Antibody side chains against a BolA/IbaG family protein

This site asks an antibody to handle opposite charges, polar groups and greasy patches within one footprint. It lies on a BolA/IbaG family iron-sulfur metabolism protein from Pseudomonadota, where helices bearing glutamate, arginine and leucine adjoin loops with exposed backbone. Covering such a surface displaces water, so buried polar groups need new partners. All structures and binding effects described here come from computation, not experiment.

Target sequence: MIADEMQERLRELQPSRLEIIDESEGHRGHGGWREGGETHFRIVIASPQFAGLGRVAQHRLVHRTLGDIVPRIHALALELAES

Starting antibody Fv: VH: DVQLQESGPSLVKPSQTLSLTCSVTGDSITTLGLSWIRKFPGNRLEYMGYVNVLDEARYNPSLKSRISITRDTSKNQYYLDLNSVTTEDTATYYCANGSLEYWGQGTLVTVSA VL: DIVLTQSPATLSVTPGNSVSLSCRASQSINNNLHWYQQKSHESPRLLIKYASESVSGIPSRFRGRGRGTRFRLSINSVETEDFGMYFCQQFSSFPTTFGGGTKLEIK

Numbering is sequential along each chain. Antibody residues are marked heavy or light, and all others belong to the target. Each variant is compared with the parent sequence, meaning the best design so far. Initially, heavy CDR-H1 and CDR-H3 meet E12, CDR-H2 reaches P48, Q49, L61 and R64, and the light chain covers R11, P15 and S16.

With E to R at position 56 of the heavy chain, predicted binding is about the same. This CDR-H2 glutamate only grazes L53, whereas arginine rests against it, and heavy R58 picks up A51. The added packing brings no clear benefit, and the parent sequence stays.

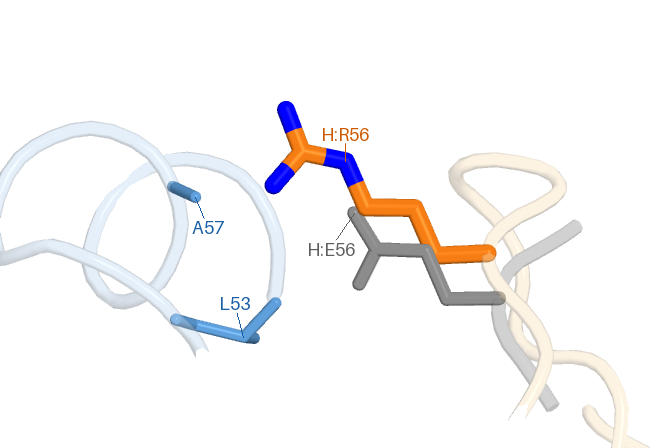
Heavy E to R at position 56 near target L53 and A57, with the old side chain gray, the new one orange and target residues blue. Only one of the repeated predictions is pictured each time, with dashes for its possible hydrogen bonds; a bond that most other predictions lack is treated as absent in the text.

Pairing S to L at position 99 with L to V at position 100, both in heavy CDR-H3, makes predicted binding far weaker. The original serine skims R11 and E12, and the leucine skims Q14. The variant has no reliable placement on the target, and neither mutation can be blamed individually.

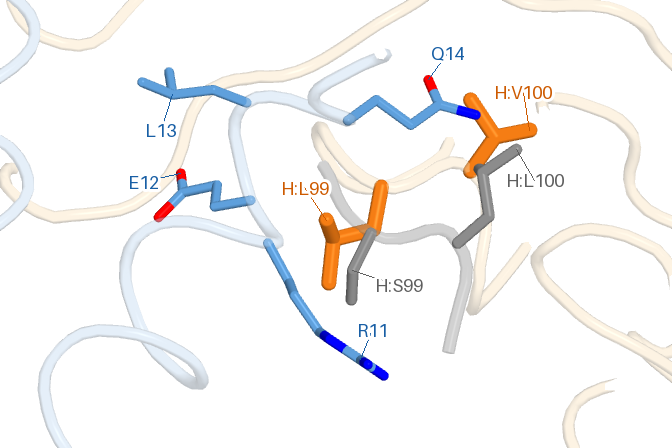
Heavy S to L at position 99 and L to V at position 100, with target R11, E12 and Q14.

The modelled interaction is essentially unchanged by Y to Q at position 50 in heavy CDR-H2. Both side chains lie against Q49. Heavy E56 gains packing on L53, and new hydrogen bonds join heavy R58 to the A51 backbone and the heavy G98 backbone to Q49. The ring seems dispensable, but the mutation is not kept.

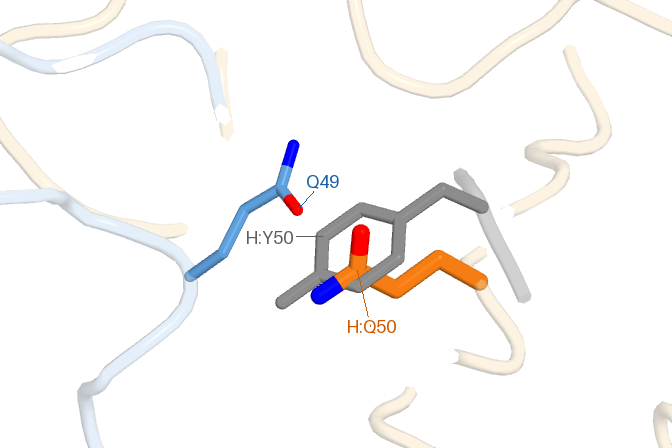
Heavy Y to Q at position 50 beside target Q49.

In heavy CDR-H1, T to S at position 31 and L to F at position 32 together give weaker predicted binding. In the parent sequence, threonine brushes R64 and T65 while leucine packs against E12. The variant's placement is uncertain, so the lost methyl group and the added ring remain equally possible causes.

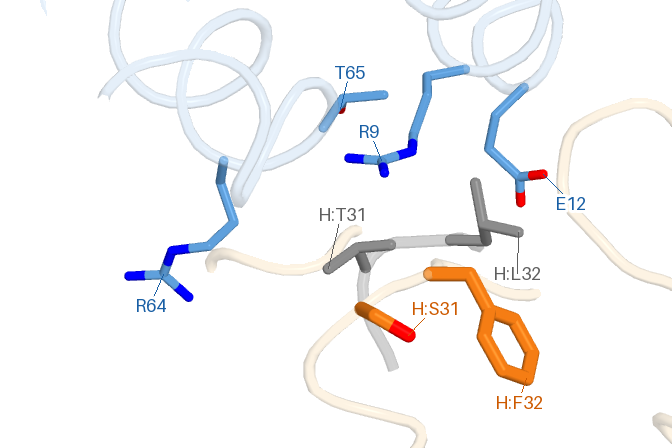
Heavy T to S at position 31 and L to F at position 32, with target R9, E12, R64 and T65.

Combining heavy R to F at position 58 with heavy E to K at position 101 makes the modelled interaction stronger. In CDR-H2, arginine's hydrogen bond to the P48 backbone gives way to a ring lying on G52 and L53. In CDR-H3, a glutamate with no stable partner becomes a lysine that forms a salt bridge with E8. Nonpolar packing and charge pairing are both plausible contributors, though their shares are unknown. Both mutations enter the parent sequence.

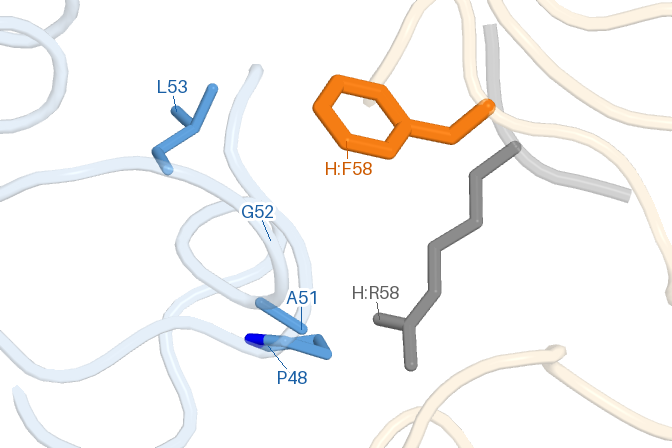
Heavy R to F at position 58 near target P48, G52 and L53.

On this background, heavy Y to Q at position 50 gives stronger predicted binding and is carried forward. Tyrosine packs on Q49 and hydrogen-bonds to its backbone; glutamine retains only the packing. However, the backbones of heavy G98 and S99 gain hydrogen bonds to Q49 and Q14, respectively, so the smaller residue may let CDR-H3 settle closer. The same mutation was neutral earlier, which shows how much context matters.

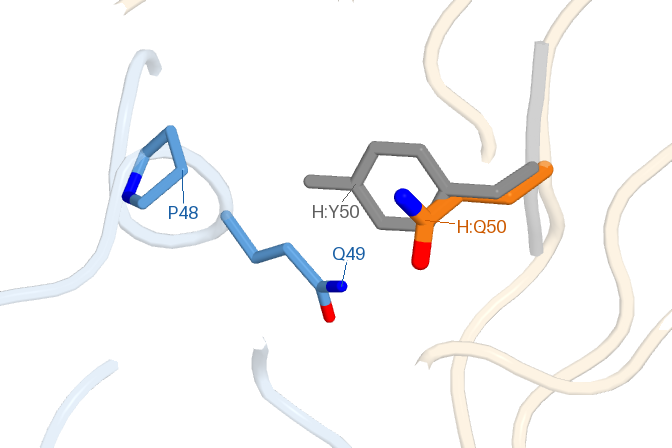
Heavy Y to Q at position 50 with target P48 and Q49.

After F to L at position 91 in light CDR-L3, the modelled interaction gets stronger. Leucine packs against Q14 as phenylalanine does, but its surroundings rearrange. Heavy Y47 now hydrogen-bonds to Q14, and heavy Q50 and N52 to Q49. Heavy Q50 gives up packing on Q49, heavy F58 leaves L53, and heavy G98 loses its bond to Q49. Less bulk may allow a better polar fit, and leucine joins the parent sequence.

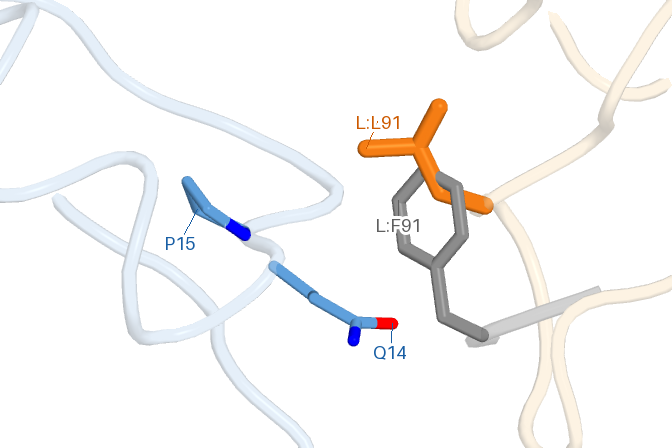
Light F to L at position 91 beside target Q14 and P15.

Predicted binding is weaker with heavy T to G at position 31. Threonine now packs against R9 and T65, and glycine holds no lasting contact. Light Y50 also loses its hydrogen bond to the P15 backbone. New contacts from heavy Y47 to Q14 and light E53 to Q7 apparently do not compensate, so threonine stays.

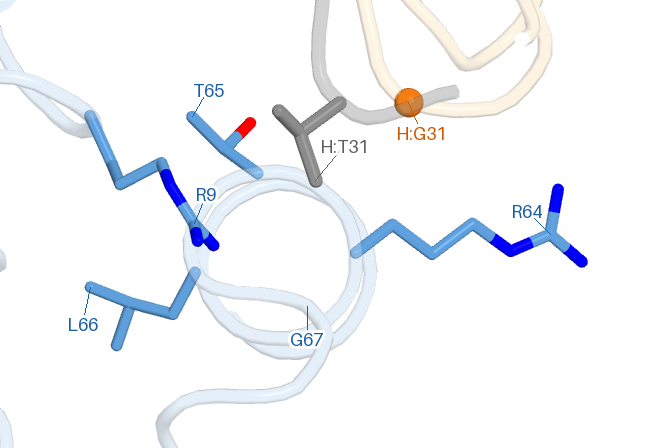
Heavy T to G at position 31 near target R9, R64 and T65.

A variant with heavy L to K at position 32 and heavy Q to Y at position 50 has far weaker predicted binding. Lysine packs on E12 as leucine does, but forms no salt bridge. Tyrosine keeps the hydrogen bond to Q49 and adds packing. Despite some extra packing on L53 and Q14, heavy T31 leaves R9 and T65, and heavy Y47 loses its bond to Q14. The two effects cannot be separated.

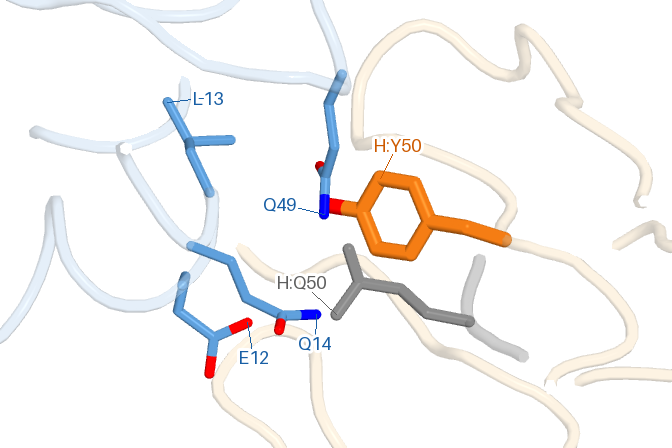
Heavy Q to Y at position 50 with target E12, Q14 and Q49.

With S to R at position 35 in heavy CDR-H1, the modelled interaction gets much weaker. Serine just reaches Q14, while arginine grazes E12, Q14 and Q49 without engaging any firmly. Some contacts form elsewhere, but heavy T31 and L32 lose their packing. A long, charged side chain probably crowds this spot without finding a partner.

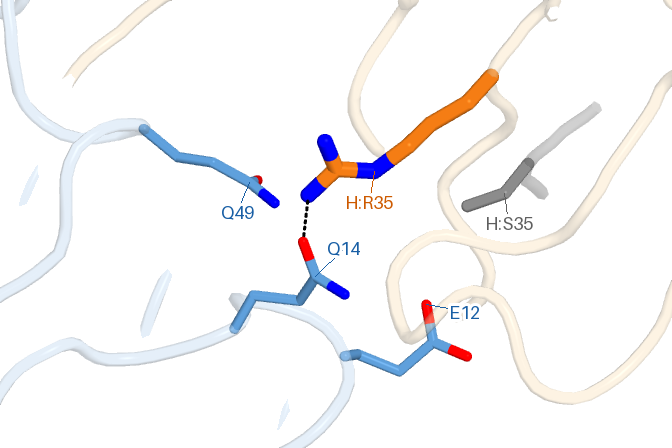
Heavy S to R at position 35 among target E12, Q14 and Q49.

Heavy T to G at position 31 plus heavy E to R at position 56 leaves predicted binding about level. Glycine forfeits R9 and T65 and scarcely reaches R64. Arginine keeps glutamate's packing on L53 and adds hydrogen bonds to the Q49 and A51 backbones, while heavy N52 leaves L61 and heavy L54 leaves R64. Since glycine alone is unfavorable, arginine may be offsetting it. Neither is kept.

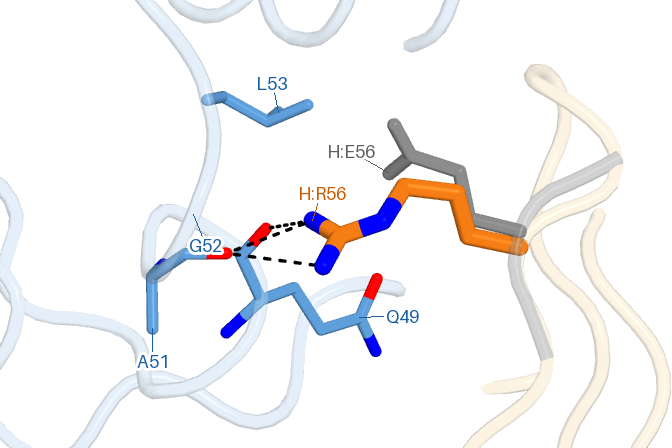
Heavy E to R at position 56 with target Q49, A51 and L53.

Heavy F to V at position 58 makes predicted binding weaker. The ring lies against Q49 in the parent sequence, whereas valine contacts A51 and L53 and the antibody shifts. CDR-H3 gains backbone hydrogen bonds, but heavy T31 and L32 lose their packing. Nonpolar character alone seems insufficient here; the ring's size may help set the orientation.

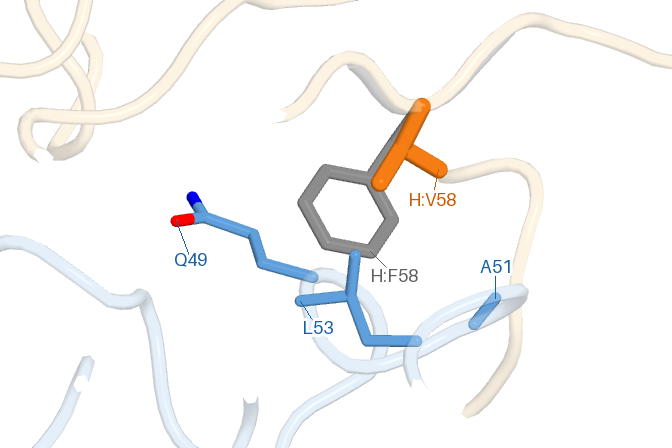
Heavy F to V at position 58 near target Q49, A51 and L53, with the old antibody overlaid on the new pose.

The modelled interaction gets far weaker with N to L at position 52 in heavy CDR-H2. Asparagine both hydrogen-bonds to Q49 and packs against L61. Leucine is similar in size but cannot make that bond, a possible explanation, although the variant yields no dependable structure of the complex.

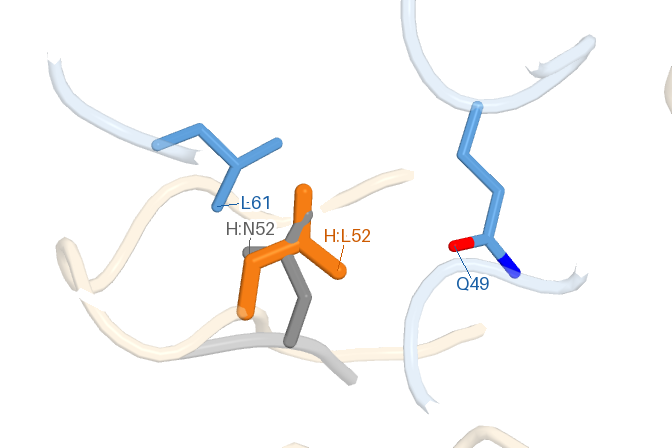
Heavy N to L at position 52 with target Q49 and L61.

For heavy T to I at position 31, predicted binding is much weaker. Isoleucine fails to keep threonine's contacts with R9 and T65. Heavy L32 reaches T65 instead, while the heavy G33 backbone loses its hydrogen bond to E12 and light K49 its salt bridge with E8. With glycine also unfavorable, threonine's modest size and polarity seem to suit this spot.

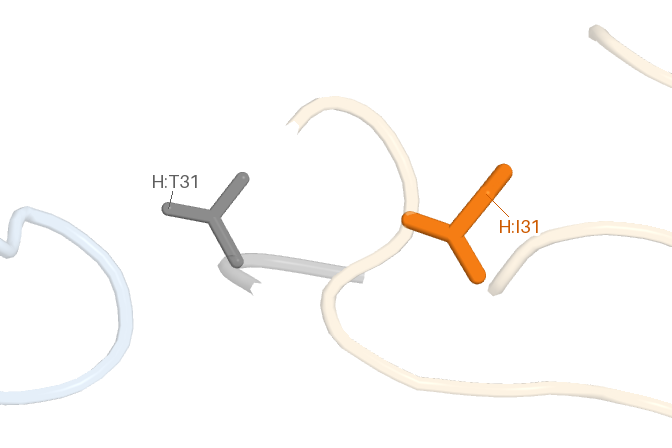
Heavy T to I at position 31, with the old antibody overlaid on the new pose and no target residue near enough to draw.

Introducing G to Y at position 98 in heavy CDR-H3 leaves predicted binding far weaker. The glycine backbone hydrogen-bonds to E12 and Q14, and with tyrosine no convincing pose emerges. Such a close backbone approach probably leaves no room for a ring.

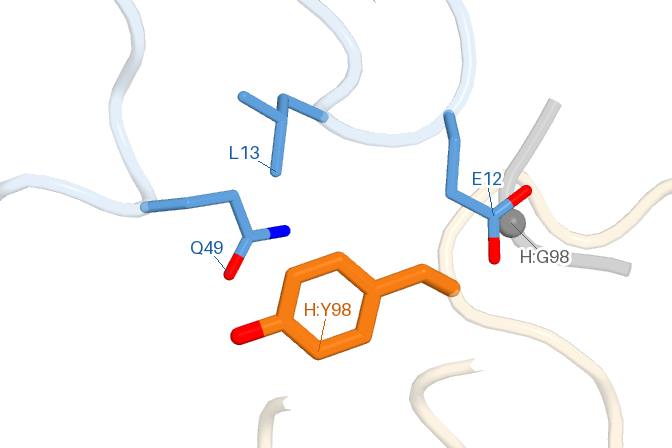
Heavy G to Y at position 98 near target E12, L13 and Q49.

When heavy T to G at position 31 accompanies light Y to L at position 50, the modelled interaction gets much weaker. Glycine again loses R9 and T65. In CDR-L2, leucine preserves tyrosine's packing on R11 but cannot hydrogen-bond to the P15 backbone. Heavy Q50 gains a bond to the E12 backbone, while heavy N97 stops packing on E12. The decline exceeds that from glycine alone, suggesting that the tyrosine matters too.

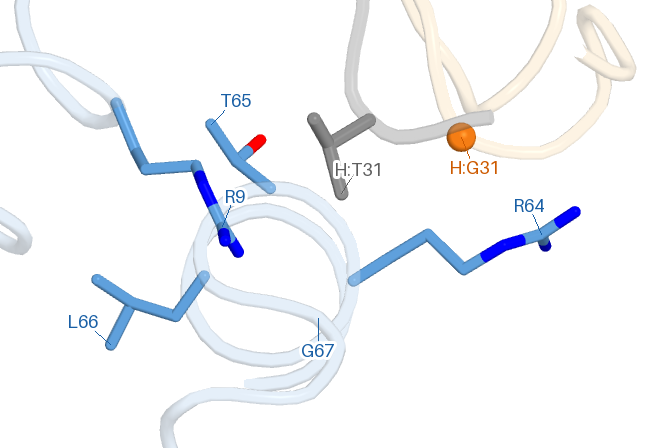
Heavy T to G at position 31 with target R9, R64 and T65.

Predicted binding is far weaker after L to Y at position 54 in heavy CDR-H2. Leucine nestles against L61 and the side chains of R60 and R64, whose stems offer nonpolar surface. The tyrosine variant cannot be placed with confidence, perhaps because a longer, flat side chain fits this helix poorly.

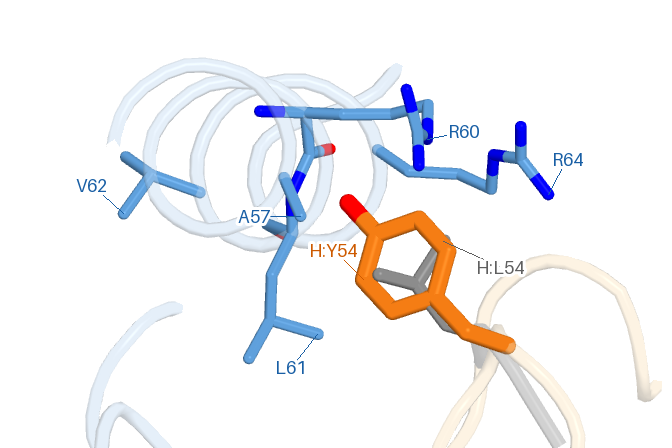
Heavy L to Y at position 54 by target R60, L61 and R64, with the variant overlaid on the earlier design's pose.

With N to F at position 32 in light CDR-L1, predicted binding is much weaker. Asparagine packs on S16 and hydrogen-bonds to its backbone. Phenylalanine packs on S16 and R17 but loses that bond, and light Y50 loses its bond to P15. Although light K49 moves away from the like charge of R11, this stretch of backbone apparently needs polar partners more than extra packing.

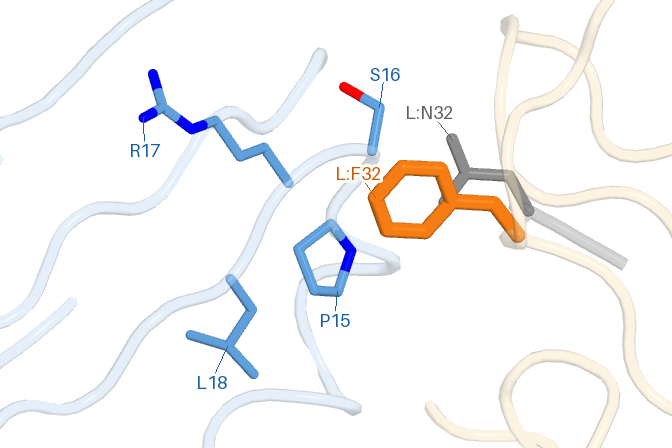
Light N to F at position 32 beside target P15, S16 and R17.

The best design carries heavy Q50, F58 and K101 and light L91. Its predicted binding is far stronger than the starting antibody's, and its interface is modelled with confidence.

Final sequence: VH: DVQLQESGPSLVKPSQTLSLTCSVTGDSITTLGLSWIRKFPGNRLEYMGQVNVLDEAFYNPSLKSRISITRDTSKNQYYLDLNSVTTEDTATYYCANGSLKYWGQGTLVTVSA VL: DIVLTQSPATLSVTPGNSVSLSCRASQSINNNLHWYQQKSHESPRLLIKYASESVSGIPSRFRGRGRGTRFRLSINSVETEDFGMYFCQQLSSFPTTFGGGTKLEIK

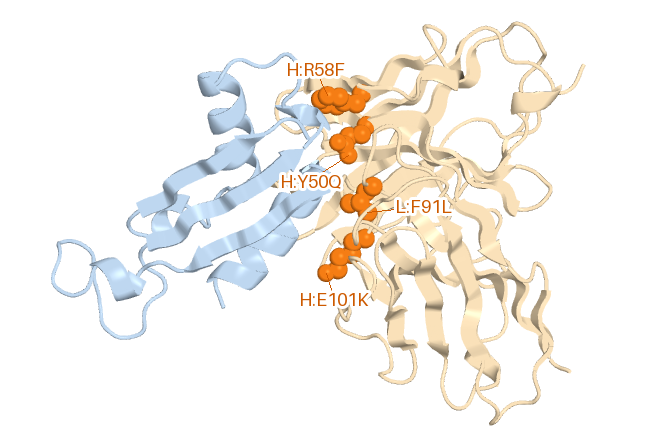
The final complex, with the target pale blue, the antibody pale orange and side chains that differ from the start as orange spheres.

The predictions favor a close polar fit around target E12, Q14 and Q49, flanked by nonpolar packing. That means glycine at heavy 98, a small residue at heavy 35, amides at heavy 50 and 52, and leucine rather than phenylalanine at light 91. They also favor threonine at heavy 31 against R9 and T65, leucine at heavy 54 against R60, L61 and R64, and a ring at heavy 58. Lysine at heavy 101 suits E8, though it was never tested alone. The P15 and S16 backbones appear to want hydrogen-bonding side chains at light 50 and 32. Avoid adding bulk where the fit is already close, trading hydrogen bonds for hydrophobic contact, or assuming that a positive charge near E12 will pair with it.